Side-chain replacements in an antibody Fv directed at a Burkholderiales protein

The target was a surface-adhesin protein E-like domain-containing protein from Burkholderiales, possibly a single domain of it: MKRLILPLVLICLSATASAQWTPVIVDEMVITYIDRNTLRGPRDKSGLVRMWWLMDYQLVQIADERGYFSRLHHSEFDCKGQRMRLLSVALLSEHMGLGEVVFEDPVPRKWTPVQDQSFQDALRDIACINY

The starting design was an antibody Fv: VH: DVQLQESGPSLVKPSQTLSLTCSVTGDSITSRGWSWIRKFPGNRLEYMGFVLIGGTIYYNPSLKSRISITRDTSKNQYYLDLNSVTTEDTATYYCANFKFDYWGQGTLVTVSA VL: DIVLTQSPATLSVTPGNSVSLSCRASQSVLDFLHWYQQKSHESPRLLIKYANELESGIPSRFSGSGSGTDFTLSINSVETEDFGMYFCQQVLYVPWTFGGGTKLEIK

Here is the predicted structure of the unmutated complex.
């Protein structure tokens, strides 16, 4: 197996190392945190806000026979429309975005609709609270 | 089935630490999340905090510097410590599971000189 | 913090009649709202979870409706054991918060 993940790991770890994680939504198995600094987002009239957010699991999760405890997201939300997209995702072997990168995808995904009364709708409301 | 029982002092002096125990029977304390809730005179309920299955703790920010929640899996118990109490902490204290379908009977704690 | 406003503060009803209790949230909590009954000297009893799901063991005369910011607990044909306090609680955003309660009393 090749060791080619260091550059991508540094990008994700840089975000987690500087984040001030605030819990917002809690399930019995997972806590969702946001980076309070990303709530300020880019100040423009596009109505698009970017936010780092983290899911921290109580029990180990498995991806391709590898364990992880946290899932780090960078997402973009359309505060004028009802849509969002994933910009990057990483799975981390330890809680709170720490440890080794188990998996990462730095490639932005296409926009998807946000359904009413969904978890994504609640997350969009958080990201767009100051819009 | 699952049963919860609060225990601890009914009278605490100001500036002391209020310490309560919730004893759980009918399930392992690590199989669920657990909460502390209190009810003030005048029927105001306040959610105090939880401990989740994996041990993660949450405290209501209104209590963050004064509250501690811990658990002891060998005794199947979890605990509340509330530091530096004042008369405004007089309340009935409840333990409950994370889903709120099981509650203890409640214990009245009076903070008085 | 999410503020939940319950109305009316007190509701007097003759047994056999039906009532509705209101809970309004300061911002949308989706359907993440629970209803509780608390009688004197008892712990709270979960009645309705997630706005409209009847808890196991609760009589079918209880029902819940609403989403977002406006929620209603309905009791069809109130019975004498139904008198007491009723609270709503939002469980979407931490810290979770309760309403101030509605007292249901005999008319």
């Amino acid at each position: 197996m090749k060791r080619l993940i260091l550059p991508l790991v540094l990008i994700c770890l840089s975000a987690t190392a500087s984040a001030q994680w605030t819990p917002v939504i809690v399930d019995e198995m997972v806590i969702t945190y946001i980076d309070r600094n990303t709530l300020r987002g880019p100040r423009d009239k596009s109505g698009l806000v970017r936010m780092w957010w983290l899911m921290d699991y109580q029990l180990v999760q498995i991806a391709d026979e590898r364990g992880y405890f946290s899932r780090l997201h960078h997402s973009e939300f359309d505060c004028k429309g009802q849509r969002m997209r994933l910009l990057s995702v990483a799975l981390l072997s330890e809680h709170m975005g720490l440890g080794e990168v188990v998996f990462e995808d730095p490639v932005p995904r296409k926009w998807t609709p946000v359904q009413d009364q969904s978890f994504q709708d609640a997350l969009r409301d958080i990201a767009c609270i100051n819009y | 089935d699952v049963q919860l029982q609060e225990s601890g002092p009914s009278l605490v002096k100001p500036s002391q630490t209020l310490s309560l125990t919730c004893s759980v029977t009918g399930d392992s304390i690590t199989s669920r999340g657990w909460s502390w809730i209190r009810k003030f005179p005048g029927n105001r309920l306040e959610y105090m905090g939880f401990v989740l299955i994996g041990g993660t703790i949450y405290y209501n920010p209104s209590l963050k510097s004064r509250i501690s929640i811990t658990r002891d899996t060998s005794k199947n118990q979890y605990y509340l410590d509330l530091n530096s109490v004042t008369t405004e902490d007089t309340a009935t204290y409840y333990c409950a599971n994370f889903k709120f379908d099981y509650w203890g009977q409640g214990t009245l704690v009076t903070v008085s000189a | 913090d999410i503020v939940l406003t319950q109305s009316p503060a007190t509701l007097s009803v003759t047994p056999g009649n039906s009532v509705s209790l209101s809970c309004r949230a300061s911002q949308s909590v989706l359907d993440f709202l629970h209803w509780y009954q608390q009688k004197s000297h008892e712990s709270p009893r979960l009645l309705i979870k997630y706005a409209n799901e009847l808890e196991s063991g609760i009589p079918s005369r209880f029902s819940g409706s609403g989403s977002g910011t406006d929620f209603t607990l309905s009791i069809n044909s109130v019975e004498t054991e139904d008198f007491g306090m009723y609270f709503c609680q939002q469980v979407l955003y931490v810290p979770w918060t309760f309403g101030g309660g509605t007292k249901l009393e005999i008319k």

Residues were numbered sequentially along each chain, without a standard antibody scheme. All structures and binding outcomes were computational estimates, and none was measured.

The site on the target comprised strand residues Pro23 to Asp27, Ile31 and Tyr33, loop residues including Glu28, Gln58 and Gln117, and a helical face bearing Asp121, Ala122, Asp125 and Ile126. Initially, the heavy chain lay over target Val26, Glu28, Ile31 and Gln58. Light-chain CDR-L3 ran along target Pro23 to Val26, with Val94 hydrogen-bonded backbone to backbone with target Val24. Each variant was compared with its parent, the best design up to that point.

(1) The first variant carried asparagine in place of heavy-chain Arg32 (CDR-H1) and glutamate in place of light-chain Tyr93 (CDR-L3). The arginine had only grazed target Glu28, whereas the tyrosine had rested on target Ile25 and Ile126. Predicted affinity following these replacements turned out far lower, and the parent was kept. No reliable binding geometry emerged. Placing a carboxylate on a hydrophobic patch near target Asp125 was a plausible cause, although the two replacements could not be separated.

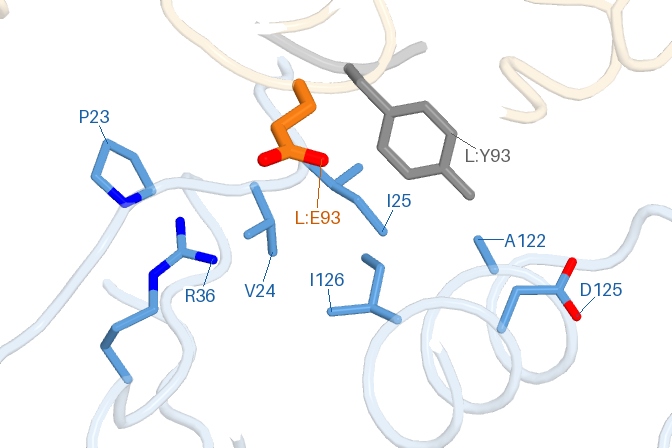
Glutamate in place of light-chain Tyr93, with the old side chain in gray, the new one in orange, and target residues including Ile25, Asp125 and Ile126 in blue. Dashes in these pictures mark polar contacts in a single prediction; only those that persist from model to model count as bonds in the text.

(2) Isoleucine was put in place of heavy-chain Thr56 (CDR-H2), and arginine in place of light-chain Leu92 (CDR-L3). The threonine had contacted target Ile31 and hydrogen-bonded to target Gln58, and the leucine had lain against target Ile25. The pair left the Fv a much weaker predicted binder and was discarded. The complex could not be modelled with confidence. Isoleucine lacks the threonine hydroxyl, and arginine brings a charge to a nonpolar contact, so either could have contributed.

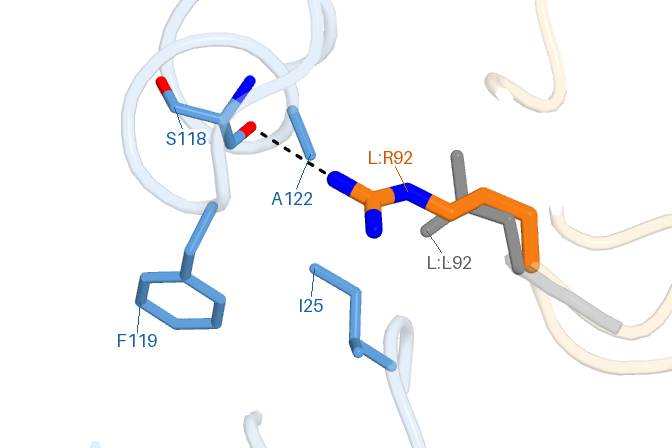
Arginine in place of light-chain Leu92, shown with target Ile25, Ser118, Phe119 and Ala122.

(3) Here leucine in place of heavy-chain Gly54 and glycine in place of heavy-chain Tyr58 were examined, both in CDR-H2. The Gly54 backbone had hydrogen-bonded to target Gln58, and the tyrosine had covered target Pro23. Modelled binding was greatly diminished, so the parent stood. The variant had no dependable placement on the target. Leucine may have distorted a turn that relied on the flexibility of glycine, while the other replacement removed the ring that met the proline.

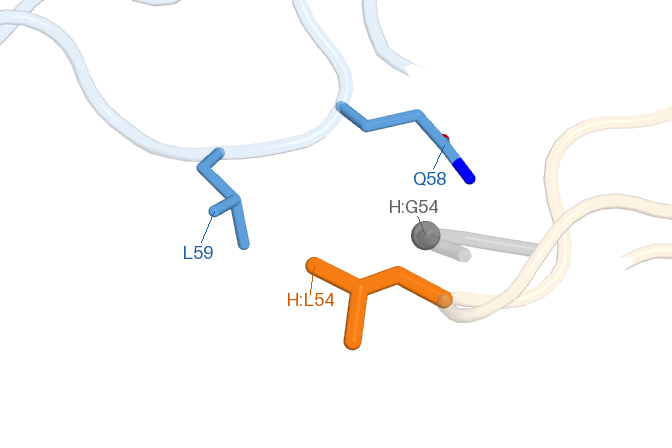
Leucine in place of heavy-chain Gly54, beside target Gln58 and Leu59.

(4) This variant had histidine in place of heavy-chain Tyr58, the neighbor of target Pro23, and aspartate in place of heavy-chain Phe98 (CDR-H3), which had spanned target Val26, Asp27 and Glu28. The model suggested that the combination severely hindered recognition of the target, and it was dropped. The binding mode was left undefined. Aspartate would have lost the aromatic packing and faced acidic target residues, making repulsion likely, but a cost from the histidine could not be excluded.

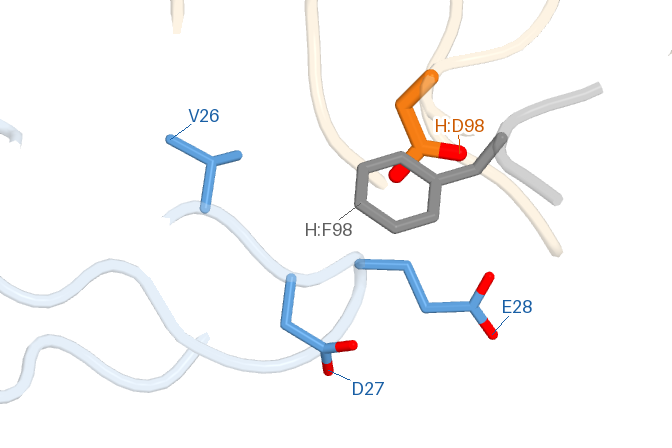
Aspartate in place of heavy-chain Phe98, with target Val26, Asp27 and Glu28.

(5) Phenylalanine in place of heavy-chain Gly55 (CDR-H2), which had marginal contact with target Gln58, was combined with arginine in place of light-chain Leu92, which had touched target Ile25. When these were introduced into the parent, predicted binding was sharply weakened, and neither was retained. No trustworthy complex was obtained. Both variants containing Arg92 had now fared badly, consistent with a nonpolar preference there, though a bulky ring in the glycine-rich turn could also have been responsible.

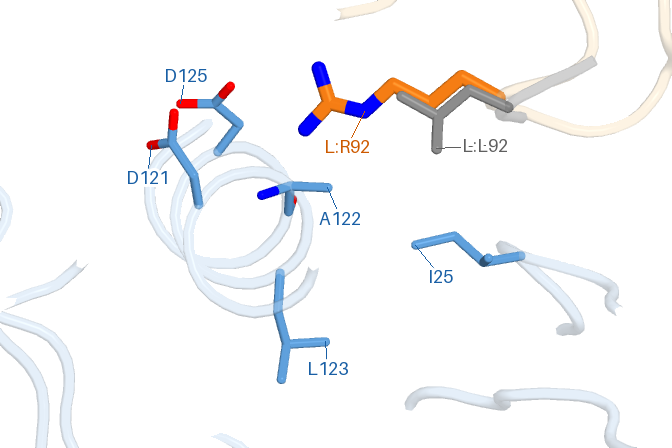
Arginine in place of light-chain Leu92, with the variant superposed on the parent's pose near target Ile25, Asp121, Ala122 and Asp125.

(6) Glutamine was put in place of heavy-chain Gly33 (CDR-H1), and alanine in place of heavy-chain Leu52 (CDR-H2). The glycine backbone had hydrogen-bonded to target Glu28, and the leucine had sat among target Glu28, Ile31 and Gln58. In short, the prediction was much worse binding, and the parent remained. The model did not settle on a credible arrangement. Glutamine may have crowded the close approach to target Glu28, and alanine may have left a cavity.

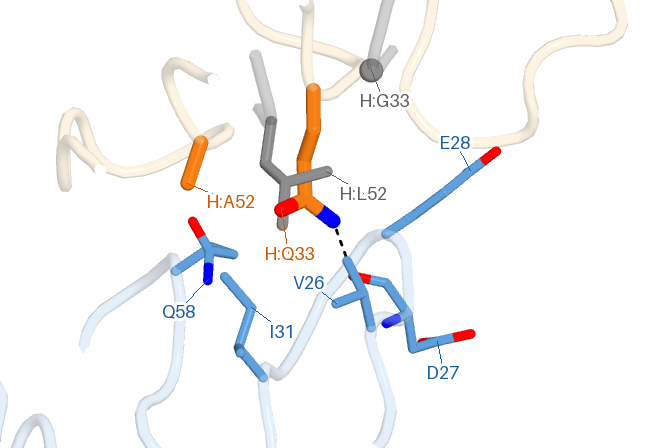
Alanine in place of heavy-chain Leu52 and glutamine in place of heavy-chain Gly33, near target Val26, Glu28, Ile31 and Gln58.

(7) The next variant carried glycine in place of heavy-chain Phe98 and histidine in place of light-chain Tyr93. The original rings had covered target Val26 to Glu28 and target Ile25 and Ile126, respectively. Computed affinity turned out far lower, and the variant was set aside. Its position on the target was uncertain. Neither replacement added a negative charge, which suggested that lost hydrophobic surface at one or both positions was costly in itself.

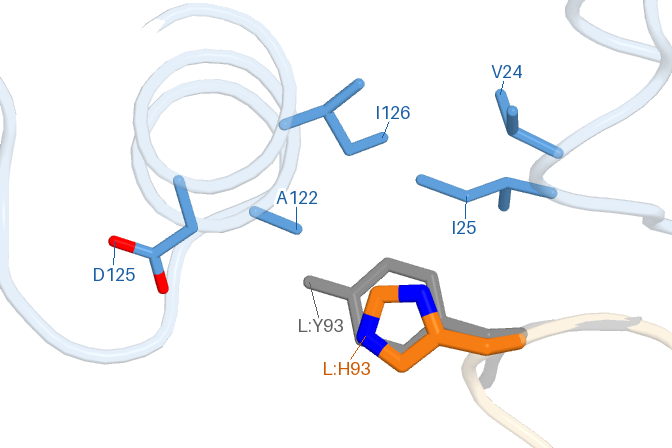
Histidine in place of light-chain Tyr93, with the variant superposed on the parent's pose beside target Ile25, Ala122 and Ile126.

(8) Tyrosine was put in place of light-chain Trp96 (CDR-L3), which had only brushed target Val26. This left the Fv a stronger predicted binder, and the variant became the parent. The tyrosine also made little contact with target Val26, and the gains appeared elsewhere. Heavy-chain Leu52 now reached that valine, and heavy-chain Lys99 lay against target Glu28 and formed a salt bridge with it. The smaller ring, near the junction of the two variable domains, may have let the heavy-chain loops settle closer.

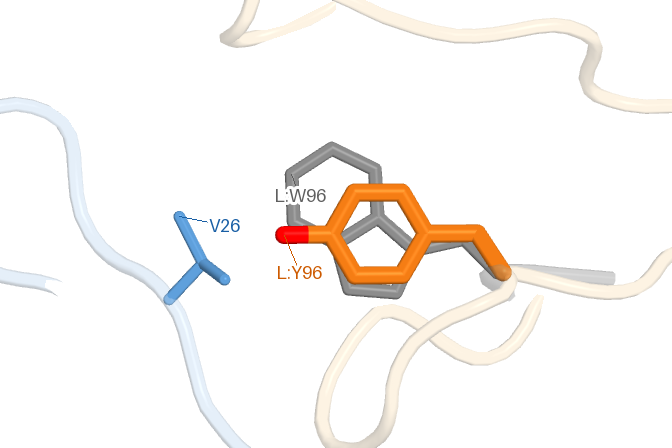
Tyrosine in place of light-chain Trp96, next to target Val26.

(9) Here alanine in place of light-chain Leu30 (CDR-L1) was examined, at a position that had leaned on target Gln117. Predicted binding was diminished by it, and the Tyr96 parent was kept. Alanine still touched target Gln117, and heavy-chain Ile53 gained contact with target Glu28, but the salt bridge from heavy-chain Lys99 was lost. A methyl group, offering neither bulk nor hydrogen bonds, may have held this edge less firmly. The distant loss had no evident local explanation.

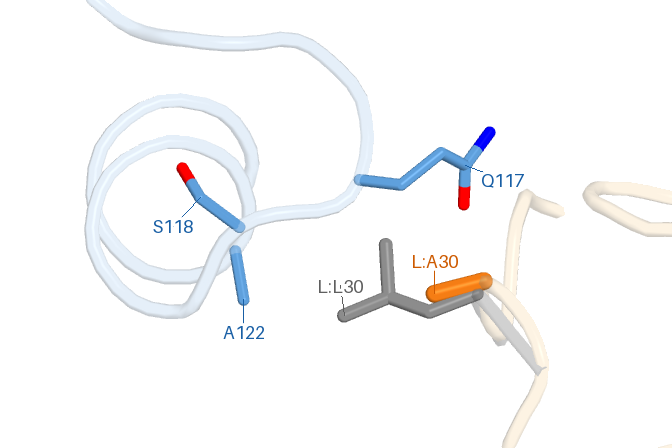
Alanine in place of light-chain Leu30, with target Gln117, Ser118 and Ala122.

(10) Phenylalanine was put in place of heavy-chain Thr56, which had contacted target Ile31 and hydrogen-bonded to target Gln58. The model suggested that this hindered recognition, and it was not carried forward. The ring lay on target Ile31 and Tyr33, and light-chain Tyr96 gained a hydrogen bond to the backbone of target Val26. However, the bond from position 56 to target Gln58 disappeared, and heavy-chain Phe50 left target Ile31. Added hydrophobic area apparently did not compensate for the hydroxyl, which the earlier isoleucine had also lacked.

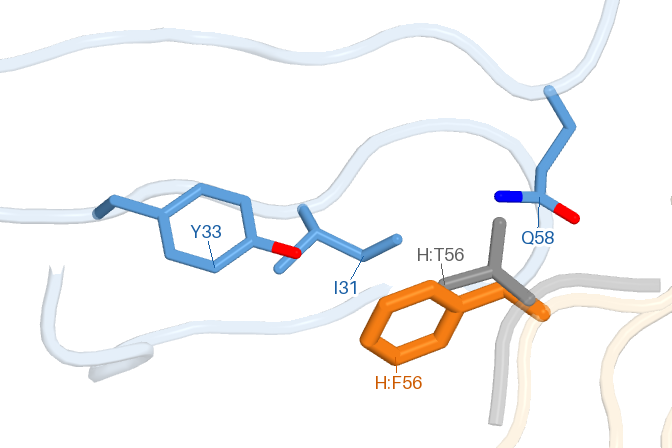
Phenylalanine in place of heavy-chain Thr56, with target Ile31, Tyr33 and Gln58.

(11) Asparagine was put in place of both light-chain Leu30 and light-chain Asp31 (CDR-L1). The leucine had touched target Gln117, while the aspartate had no persistent partner. When these were introduced into the parent, predicted binding was improved, and both were adopted. Asn30 hydrogen-bonded to target Asp121 and Asp125 and touched target Ala122, and Asn31 met target Gln117. Light-chain Phe32 came against target Ile25 and Ala122, and heavy-chain Ile53 against target Glu28. Meanwhile, heavy-chain Phe50 and Thr56 left target Ile31, and heavy-chain Tyr58 left target Pro23. Adding amide donors and removing a negative charge probably suited the acidic helix, but neither replacement was tested alone.

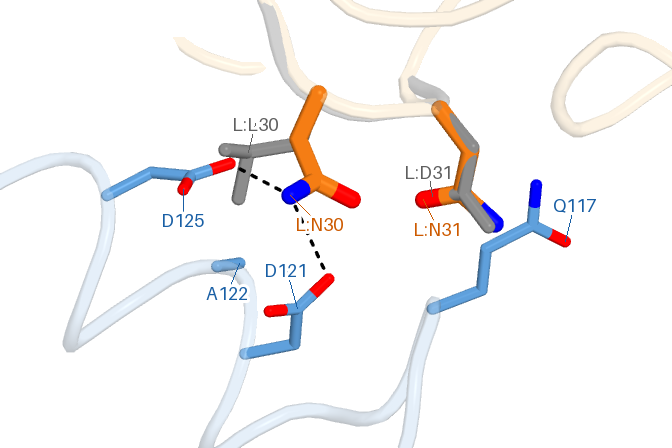
Asparagine in place of light-chain Leu30 and Asp31, with the parent superposed on the new pose near target Gln117, Asp121, Ala122 and Asp125.

(12) This variant had isoleucine in place of heavy-chain Phe50 (CDR-H2) and threonine in place of light-chain Tyr96. The phenylalanine had pressed on target Val26, which the tyrosine had only skimmed. The result, in brief, was much worse expected binding, and the parent was retained. Neither new side chain held a lasting target contact. Heavy-chain Lys99 also lost its packing against target Glu28, as did light-chain Phe32 against target Ile25. Shortening both side chains probably left the space around target Val26 underfilled.

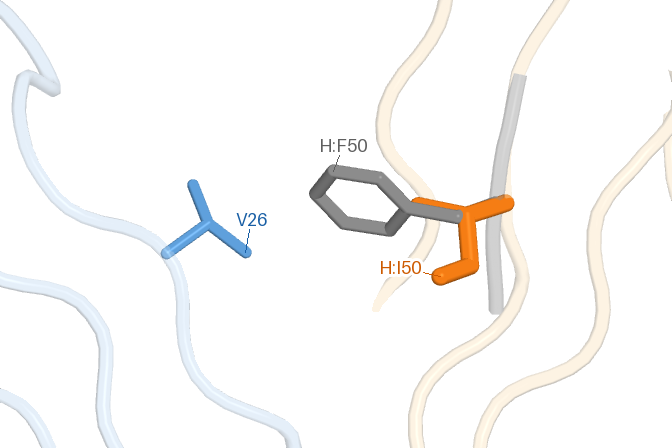
Isoleucine in place of heavy-chain Phe50, beside target Val26.

(13) Serine was put in place of light-chain Phe32 (CDR-L1), which had rested on target Ile25 and Ala122. Predicted affinity turned out higher, and this variant became the parent. Serine made no sustained contact, but heavy-chain Phe50 and Thr56 returned to target Ile31, and heavy-chain Tyr58 to target Pro23. Heavy-chain Ile53 withdrew from target Glu28 and Met29, and light-chain Asn30 lost its bond to target Asp121. The ring may have acted as a wedge whose removal let CDR-H2 sit back on the strands.

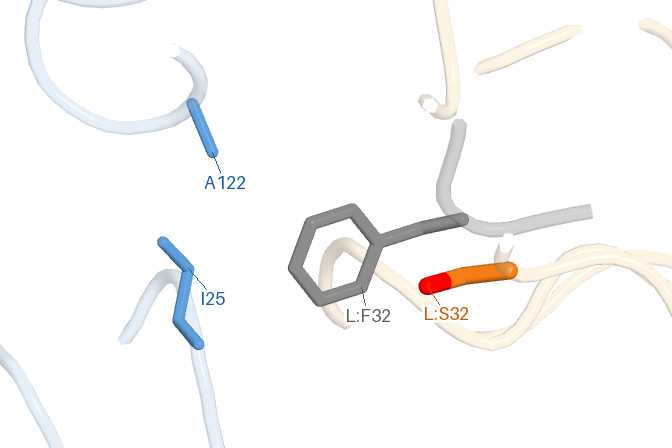
Serine in place of light-chain Phe32, with target Ile25 and Ala122.

(14) Proline was put in place of heavy-chain Leu52, which had contacted target Val26, Glu28, Ile31 and Gln58. This left the Fv a far weaker predicted binder, and the replacement was rejected. Proline touched only target Gln58. Heavy-chain Gly54 and Thr56 lost their hydrogen bonds to that glutamine, and heavy-chain Phe50 left target Ile31, although light-chain Tyr96 gained a bond to the backbone of target Val26. Like the earlier alanine, proline probably could not fill the space, and it may also have bent CDR-H2.

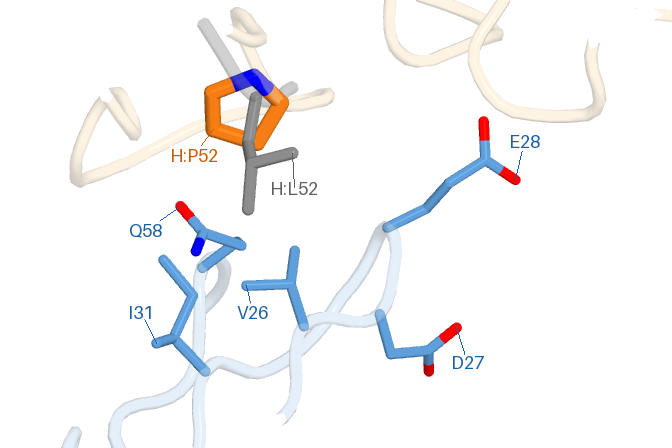
Proline in place of heavy-chain Leu52, with target Val26, Glu28, Ile31 and Gln58.

The best design overall was variant 13, which carried light-chain Asn30, Asn31, Ser32 and Tyr96 with an unchanged heavy chain: VH: DVQLQESGPSLVKPSQTLSLTCSVTGDSITSRGWSWIRKFPGNRLEYMGFVLIGGTIYYNPSLKSRISITRDTSKNQYYLDLNSVTTEDTATYYCANFKFDYWGQGTLVTVSA VL: DIVLTQSPATLSVTPGNSVSLSCRASQSVNNSLHWYQQKSHESPRLLIKYANELESGIPSRFSGSGSGTDFTLSINSVETEDFGMYFCQQVLYVPYTFGGGTKLEIK

Its interface was modelled with confidence, and it was predicted to bind far better than the starting design. In that model, light-chain Asn30 hydrogen-bonded to the backbone of target Gln117 and Ser118, and light-chain framework Ser67 to target Gln117. Light-chain Leu92 and Tyr93 both met target Ala122.

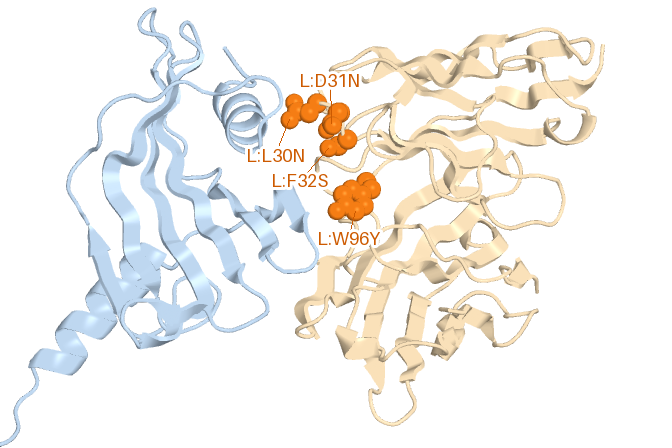
The final complex, with the target in pale blue, the Fv in pale orange, and side chains that differ from the start as orange spheres.

Taken together, the predictions favored large hydrophobic side chains over the target strands and adjoining helix. These were heavy-chain Phe50, Leu52 and Phe98 around target Val26, heavy-chain Tyr58 on target Pro23, and light-chain Leu92 and Tyr93 toward target Ala122, Ile25 and Ile126, with light-chain Val94 paired to the backbone of target Val24. Apart from Leu52, the support came from contacts and paired replacements. Target Glu28 was well served by heavy-chain Lys99 and the Gly33 backbone, and target Gln58 by the heavy-chain Gly54 backbone and a small hydroxyl side chain at position 56. In the light chain, the predictions favored neutral amides at positions 30 and 31 together, a small residue at 32, and tyrosine over tryptophan at 96. They disfavored alanine at light-chain 30, proline at heavy-chain 52 and phenylalanine at heavy-chain 56. Less certainly, they argued against charges on the hydrophobic contacts, carboxylates near the target's acidic residues, and bulk in place of the heavy-chain loop glycines.